# Nanobody substitutions against a DUF3006 domain-containing protein

The target is a DUF3006 domain-containing protein from Bacillota.

Target sequence: MHTGIIDRFENRFAIIEYKDGSTKVMKKTRLPSDAQIGDQLFFHDDHSITIDTMGTAQLKKEIDTLADDLFEE

Starting nanobody (VHH), numbered sequentially along the chain: QVQLVESGGGLVQAGGSLRLSCAASGSISGILMMGWYRQAPGKERELVAAIFLDGDTRYADSVKGRFTISRDNAKNTVYLQMNSLKPEDTAVYYCNFLKRVGYYVPPNYVNYWGKGTPVTVSS

The two are predicted to dock like this:
Amino acid sequence: MHTGIIDRFENRFAIIEYKDGSTKVMKKTRLPSDAQIGDQLFFHDDHSITIDTMGTAQLKKEIDTLADDLFEE
Amino acid sequence: QVQLVESGGGLVQAGGSLRLSCAASGSISGILMMGWYRQAPGKERELVAAIFLDGDTRYADSVKGRFTISRDNAKNTVYLQMNSLKPEDTAVYYCNFLKRVGYYVPPNYVNYWGKGTPVTVSS
Repeated sequence: MHTGIIDRFENRFAIIEYKDGSTKVMKKTRLPSDAQIGDQLFFHDDHSITIDTMGTAQLKKEIDTLADDLFEE
Repeated sequence: QVQLVESGGGLVQAGGSLRLSCAASGSISGILMMGWYRQAPGKERELVAAIFLDGDTRYADSVKGRFTISRDNAKNTVYLQMNSLKPEDTAVYYCNFLKRVGYYVPPNYVNYWGKGTPVTVSS
């Protein structure tokens, strides 16, 4: 099992950045139907892909803190 | 290696509109925030608007309701729609991308800056 993050969507493809900094392209249909940009993903040994809800929430909190710091000083 | 290229600046009368664009030269990933700063002569550079990876947008109070930031989800391109322009909006506008190096702790950030695009609002 390894991890990655949805960096962006391009037409019917998703660009995934993995923990090692590499990126790969895959079809959006390989992802959970509710997957969004910024979601962290688990890539299981059985080739299934699930959302890492805790990792996704941690990144969202980081973004909110950064935004508050940059704008609300 | 990655460079940001702004376009869309120029001279406009008060009350007018301009649309700024900024695109990365080449492939880049890990962009947590795309933003616009501005710097008027004799003033410090100030953050005007930002759009974050999750789609959240924030604005400086001086531009709320008049400026709208957006991005092209398919590309690392950011836009700033500037409406109801005032002479005090006159500045050089800089595109800024904030890259998060990795998506694991601790956070490490790298900034990319454009060369700037001048905007002049005449009364």

All structures and binding effects described here are computed predictions, and none has been measured.

## CDR1 and the target's strands

The first mutant carries I31→F, at a CDR1 residue that only grazes target D7. The substitution is predicted to reduce affinity, and the starting design remains the baseline. F31 finds no stable partner, and binder S29 and G30 lose their hydrogen bonds to target E17 as S29 turns toward D7 and R8. The ring probably disturbs the loop without adding a contact of its own.

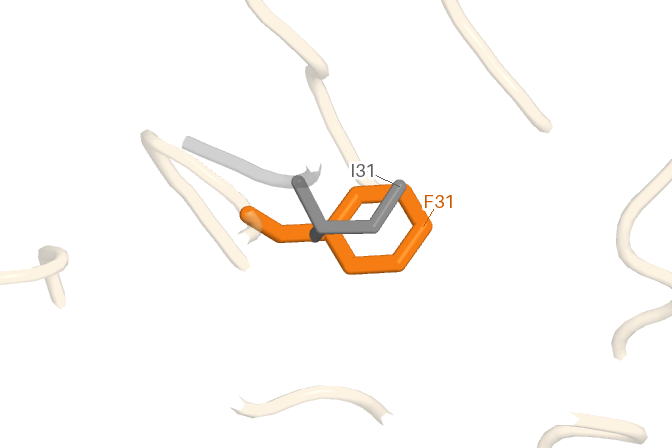
I31→F has no target residue near enough to draw; close-ups show the old side chain in gray, the new one in orange and target residues in blue. Only one of the repeated predictions is pictured each time, with dashes for its possible hydrogen bonds; the text goes by what most predictions agree on, which may be fewer bonds.

The next mutant pairs S29→N in CDR1 with Y109→F in CDR3. The old residues hydrogen-bond to target E17 and E62, respectively. In the prediction, this variant performs far worse than the baseline. N29 bonds to target R8 and rests against T23, but F109 has no hydroxyl to offer E62, and binder R100 and P107 also stop packing against that glutamate. Either substitution could be responsible on this evidence.

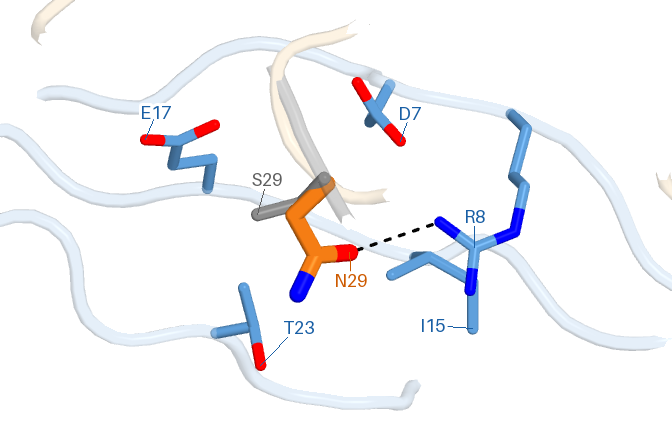
S29→N is shown with target D7, R8, I15, E17 and T23.

Introduced alone, S29→N, which replaces the serine bonded to target E17, improves predicted affinity, and this mutant becomes the baseline. The longer amide side chain hydrogen-bonds to target R8. Binder S27 also bonds to R8, and Y103 to target D7, which may outweigh the lost bonds to E17. The previous loss therefore points to Y109→F, suggesting that the hydroxyl at E62 matters.

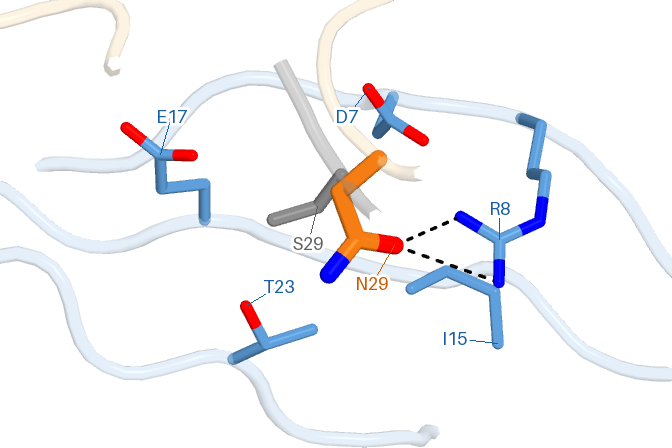
S29→N is shown alongside target D7, R8, I15, E17 and T23.

## The CDR3 tip and nearby CDR1 residues

G30→R and Y103→L are made together. The backbone of G30 bonds to target D7, while Y103 lies against target I5, D7, E17 and L59, hydrogen-bonding to D7 and, through its backbone, to E17. Predicted binding is sharply down. R30 keeps the backbone bond and adds a salt bridge to E17, but L103 reaches only target K19, and binder Y104 loses its hold on target G4. The new charge pair apparently cannot offset these losses, although the two substitutions cannot be separated here.

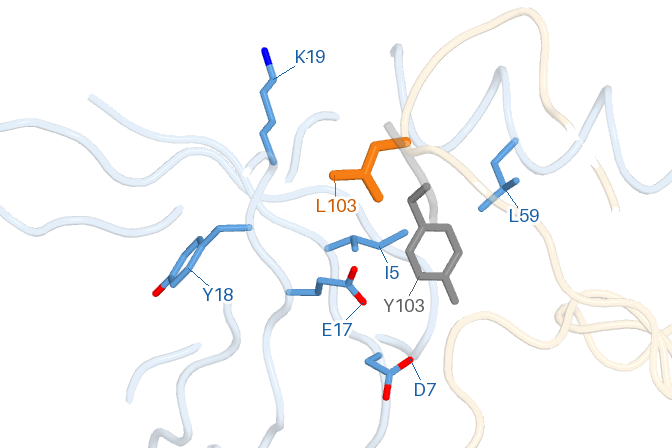
Y103→L is shown with target I5, D7, E17, Y18, K19 and L59.

Y103→M replaces the same tyrosine, with its packing and its bonds to target D7 and E17, by a flexible nonpolar chain. The substitution reduces computed affinity. M103 settles instead against target G4, K19 and Q40, and binder Y104 loses its bond to the G4 backbone. Methionine seems unable to stand in for a ring that both covers nonpolar surface and presents a hydroxyl to D7.

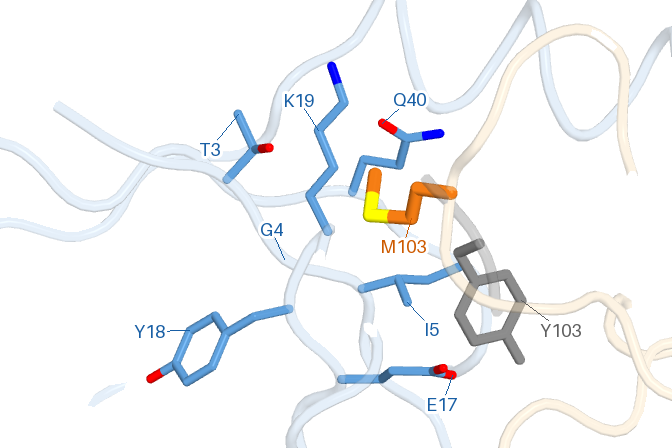
Y103→M is shown with target T3, G4, I5, E17, Y18, K19 and Q40.

Another mutant combines S27→G, at the serine bonded to target R8, with Y103→I, at the tyrosine spanning target I5, D7, E17 and L59. It is predicted to perform worse than the baseline. G27 makes no lasting contact, I103 only brushes target K19, and binder Y104 again leaves target G4. Both substitutions remove hydrogen bonds, so either may contribute.

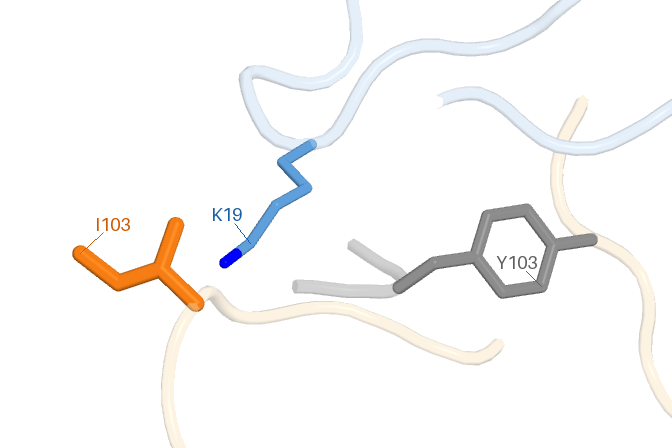
Y103→I is shown with target K19, with the old binder superimposed on the new pose.

Y104→M alters the neighboring tyrosine, which in the baseline lies across target G4, I5, Y18, K19 and Q40 and bonds to the G4 backbone. Modelled affinity is compromised. M104 holds no consistent contact, and binder Y103 loses its bond to target D7. A flat ring probably suits the surface around this glycine and helps position the adjacent tyrosine.

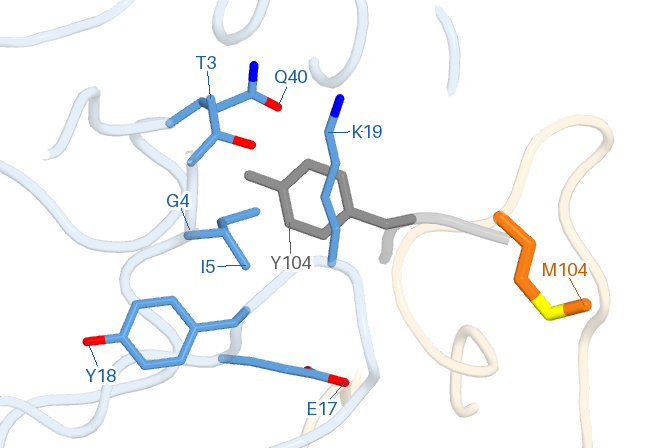
Y104→M is shown with target T3, G4, I5, E17, Y18, K19 and Q40.

## CDR2 and the loops flanking it at the interface

In CDR2, D54→F replaces an aspartate that forms a salt bridge with target K60 but also sits near the like-charged target D64. Predicted binding is up, and the mutant becomes the baseline, carrying N29 and F54. The ring packs against target G38 and the helical residues T56, L59, K60 and I63. Covering this largely nonpolar surface and removing the repulsion probably repay the lost salt bridge.

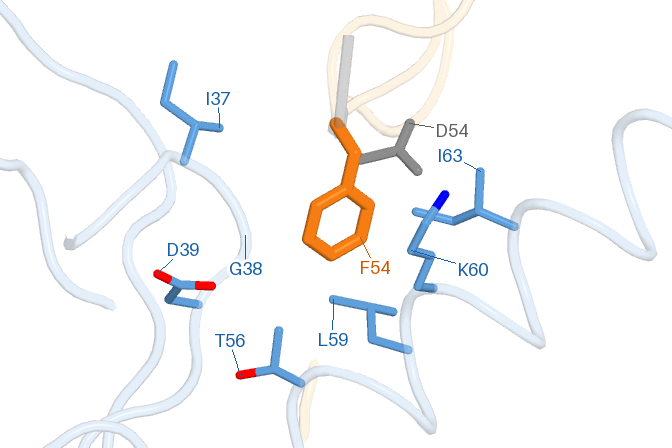
D54→F is shown with target I37, G38, D39, T56, L59, K60 and I63.

Y103→L and Y104→F change both CDR3 tyrosines at once. Y103 contacts target I5, D7, E17 and L59, and Y104 now covers target T3, G4, Y18, K19 and Q40, bonding to G4 and Q40. The pair is predicted to be neutral for affinity and is not kept. L103 touches target I5 and K19, while F104 barely reaches K19. In the framework, however, binder N73 gains a backbone hydrogen bond with target F9, and K75 a salt bridge with target D7. These gains may mask the losses in CDR3.

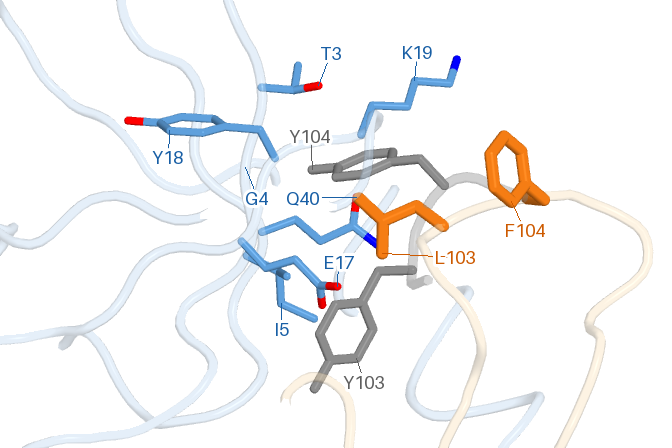
Y103→L and Y104→F are shown with target T3, G4, I5, E17, Y18, K19 and Q40.

D56→T removes another CDR2 aspartate, which in this baseline pairs with target K60 and lies close to target D64. The variant is computed to perform on par with the baseline, which stays unchanged. T56 in the binder has no persistent contact, so the lost attraction and the relieved repulsion plausibly cancel.

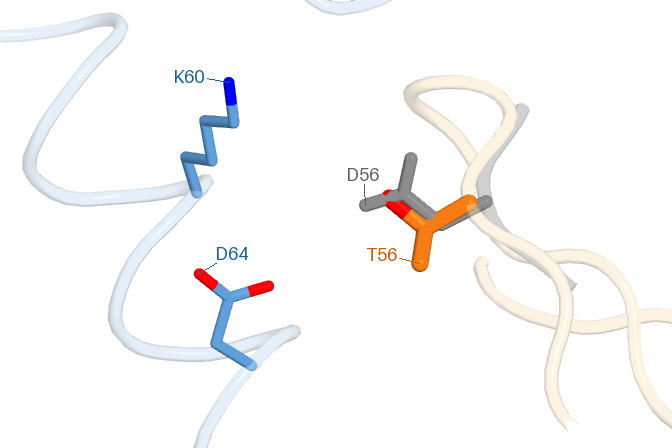
D56→T is shown with target K60 and D64.

S27→W is combined with Y104→F. S27 now only skims target R8, while Y104 covers the patch around target G4 and bonds to G4 and Q40. Predicted affinity is improved, and both substitutions enter the baseline. W27 packs on target R8 and I15, a good chemical match for a broad indole ring. F104 covers target T3, G4, I5, Y18, K19 and Q40 without a hydroxyl. Binder N73 and A74 also form backbone bonds with target F9, and K75 bonds to the D7 backbone. Neither substitution is tested alone, so the credit belongs to the pair.

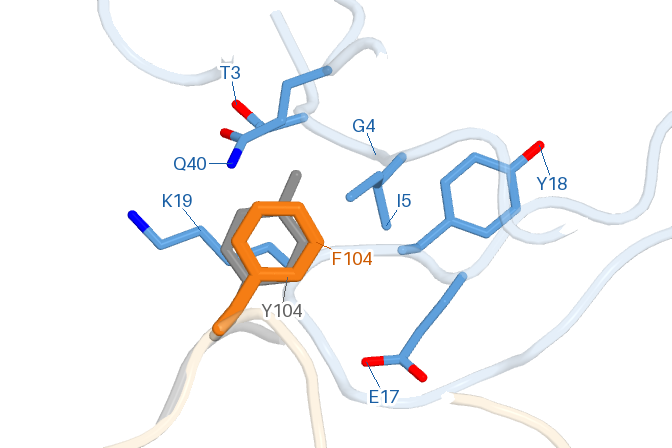
Y104→F is shown with target T3, G4, I5, E17, Y18, K19 and Q40.

Y59→F removes the hydroxyl from a CDR2 residue at the margin of target F71. Predicted binding is flat, and the substitution is not retained. F59 is just as peripheral, suggesting that the hydroxyl contributes little. Binder L98 slips off target L66 without evident cost.

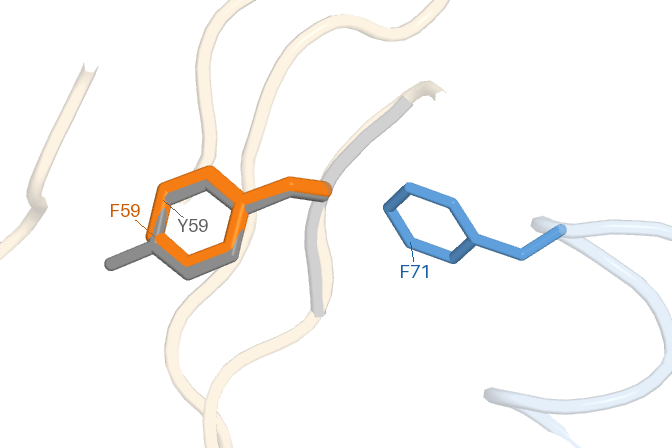
Y59→F is shown with target F71.

Y103→L is now made alone, removing the tyrosine that packs on target I5 and L59 and bonds to D7 and E17. The substitution greatly reduces predicted affinity. L103 touches only target K19, binder K75 loses its salt bridge to D7, and F104 loses contact with target Q40. This supports an anchoring role for the tyrosine, though one that depends on context. The same L103 and F104 were tolerated when position 27 was serine, and the contacts do not fully explain the difference.

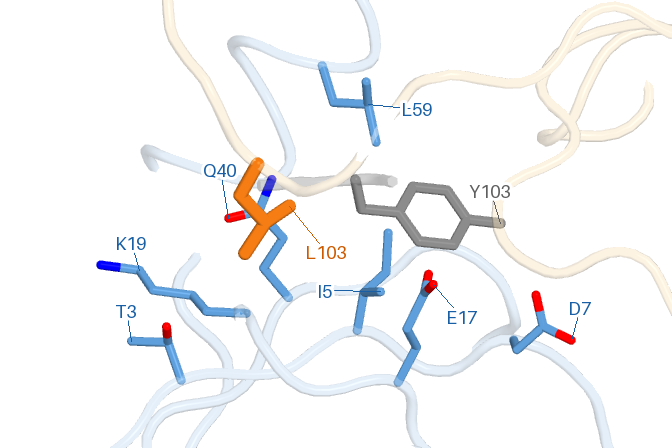
Y103→L is shown with target T3, I5, D7, E17, K19, Q40 and L59.

G30→K is paired with F54→Y. G30 bonds through its backbone to target D7, and F54 lies between target G38 and the helix. The variant performs worse than the baseline in the prediction. K30 gains a salt bridge to target E17, and Y54 keeps its packing while bonding to the G38 backbone. However, binder N29 lets go of target R8, and N73 and A74 lose their backbone bonds with target F9. The new polar contacts may come at the price of a shifted fit along the strand, but neither substitution can be singled out.

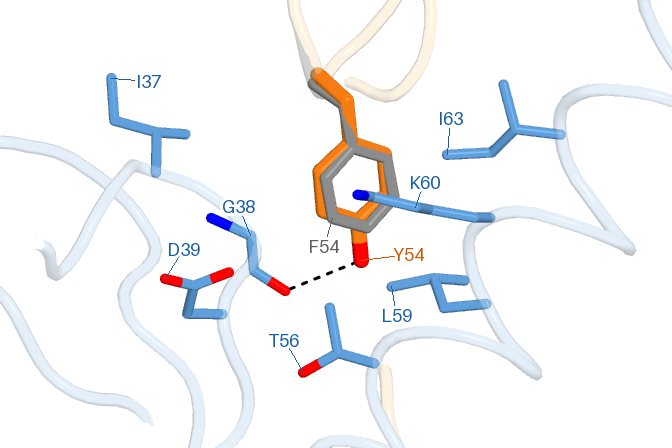
F54→Y is shown with target I37, G38, D39, T56, L59, K60 and I63.

## CDR2 against the helix and the adjoining strand

A50→V enlarges a small CDR2 side chain that rests against target F71. Computed affinity is compromised. V50 still touches F71, but binder L98 loses contact with target L66, and K75 with target R8. The branched side chain may crowd F71 and nudge the target out of place.

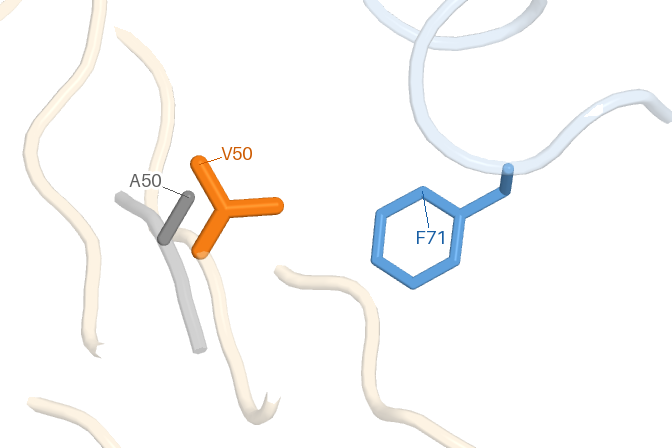
A50→V is shown with target F71.

L53→Y and F104→V are introduced together. L53 packs on target I37, G38 and I63, and F104 covers the patch around target G4. Predicted binding is far down. Y53 retains its packing and adds a bond to the I37 backbone, whereas V104 makes no sustained contact. The binder's bonds from N29 to target R8 and from N73 and A74 to target F9 also disappear. Loss of the ring at 104 is a plausible cause, given the methionine result, but Y53 may share in it.

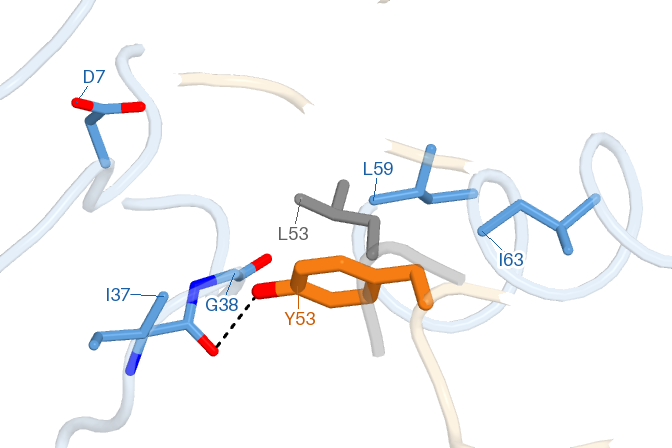
L53→Y is shown with target D7, I37, G38, L59 and I63.

F52→I replaces a CDR2 ring that lies on the helix at target I63 and A67. The substitution is predicted to reduce affinity and is not kept. I52 retains only I63, and binder L98 loses contact with target L66. Binder M33 gains contact with L66 and A67, and R58 pairs with target D64, but these apparently do not replace the ring's broad coverage.

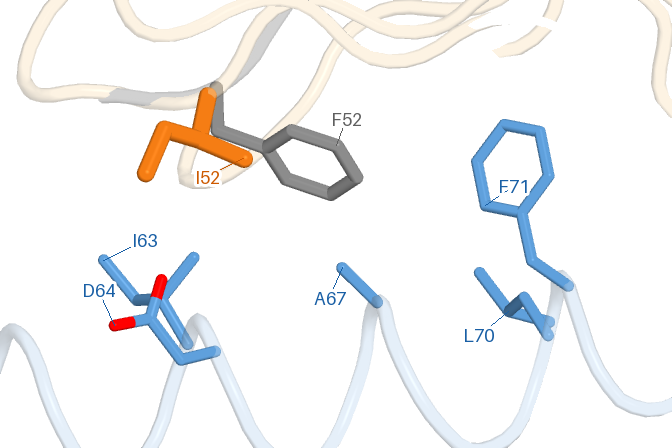
F52→I is shown with target I63, D64, A67, L70 and F71.

## The interface as a whole

The best design carries S27→W, S29→N, D54→F and Y104→F. It is predicted to bind far better than the starting nanobody, with a confidently modelled interface.

Final sequence: QVQLVESGGGLVQAGGSLRLSCAASGWINGILMMGWYRQAPGKERELVAAIFLFGDTRYADSVKGRFTISRDNAKNTVYLQMNSLKPEDTAVYYCNFLKRVGYFVPPNYVNYWGKGTPVTVSS

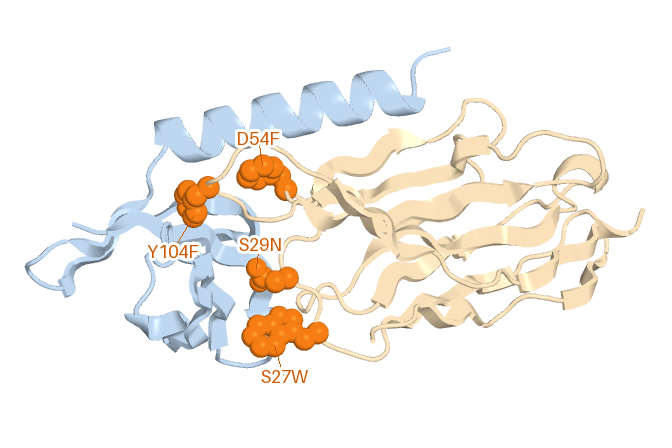
The final complex is shown with the target in pale blue, the binder in pale orange and the side chains that differ from the start as orange spheres.

Along the target's helix, the predictions favor nonpolar packing. Binder F52 and F54 supply rings around target I63, joined by L32 and L53, while L47 and a small residue at 50 meet target F71. Polar contacts flank this surface: binder R58 pairs with target D68, and R100 and the Y109 hydroxyl engage target E62.

On the strands, the predictions favor tyrosine at binder position 103, reaching target I5, D7 and E17, and an aromatic ring at 104 over target G4. Asparagine at 29 suits target R8, as does tryptophan at 27, though the latter is tested only together with F104. Framework residues 73 to 75 add bonds to target D7 and F9, and positions 56 and 59 tolerate the changes tried.

The predictions argue against aliphatic replacements at binder positions 52, 103 and 104, added bulk at 31 or 50, aspartate at 54 and loss of the hydroxyl at 109. Both mutants with a basic residue at 30 also fare worse, each alongside another substitution, so a new salt bridge to target E17 is no assurance of better predicted binding.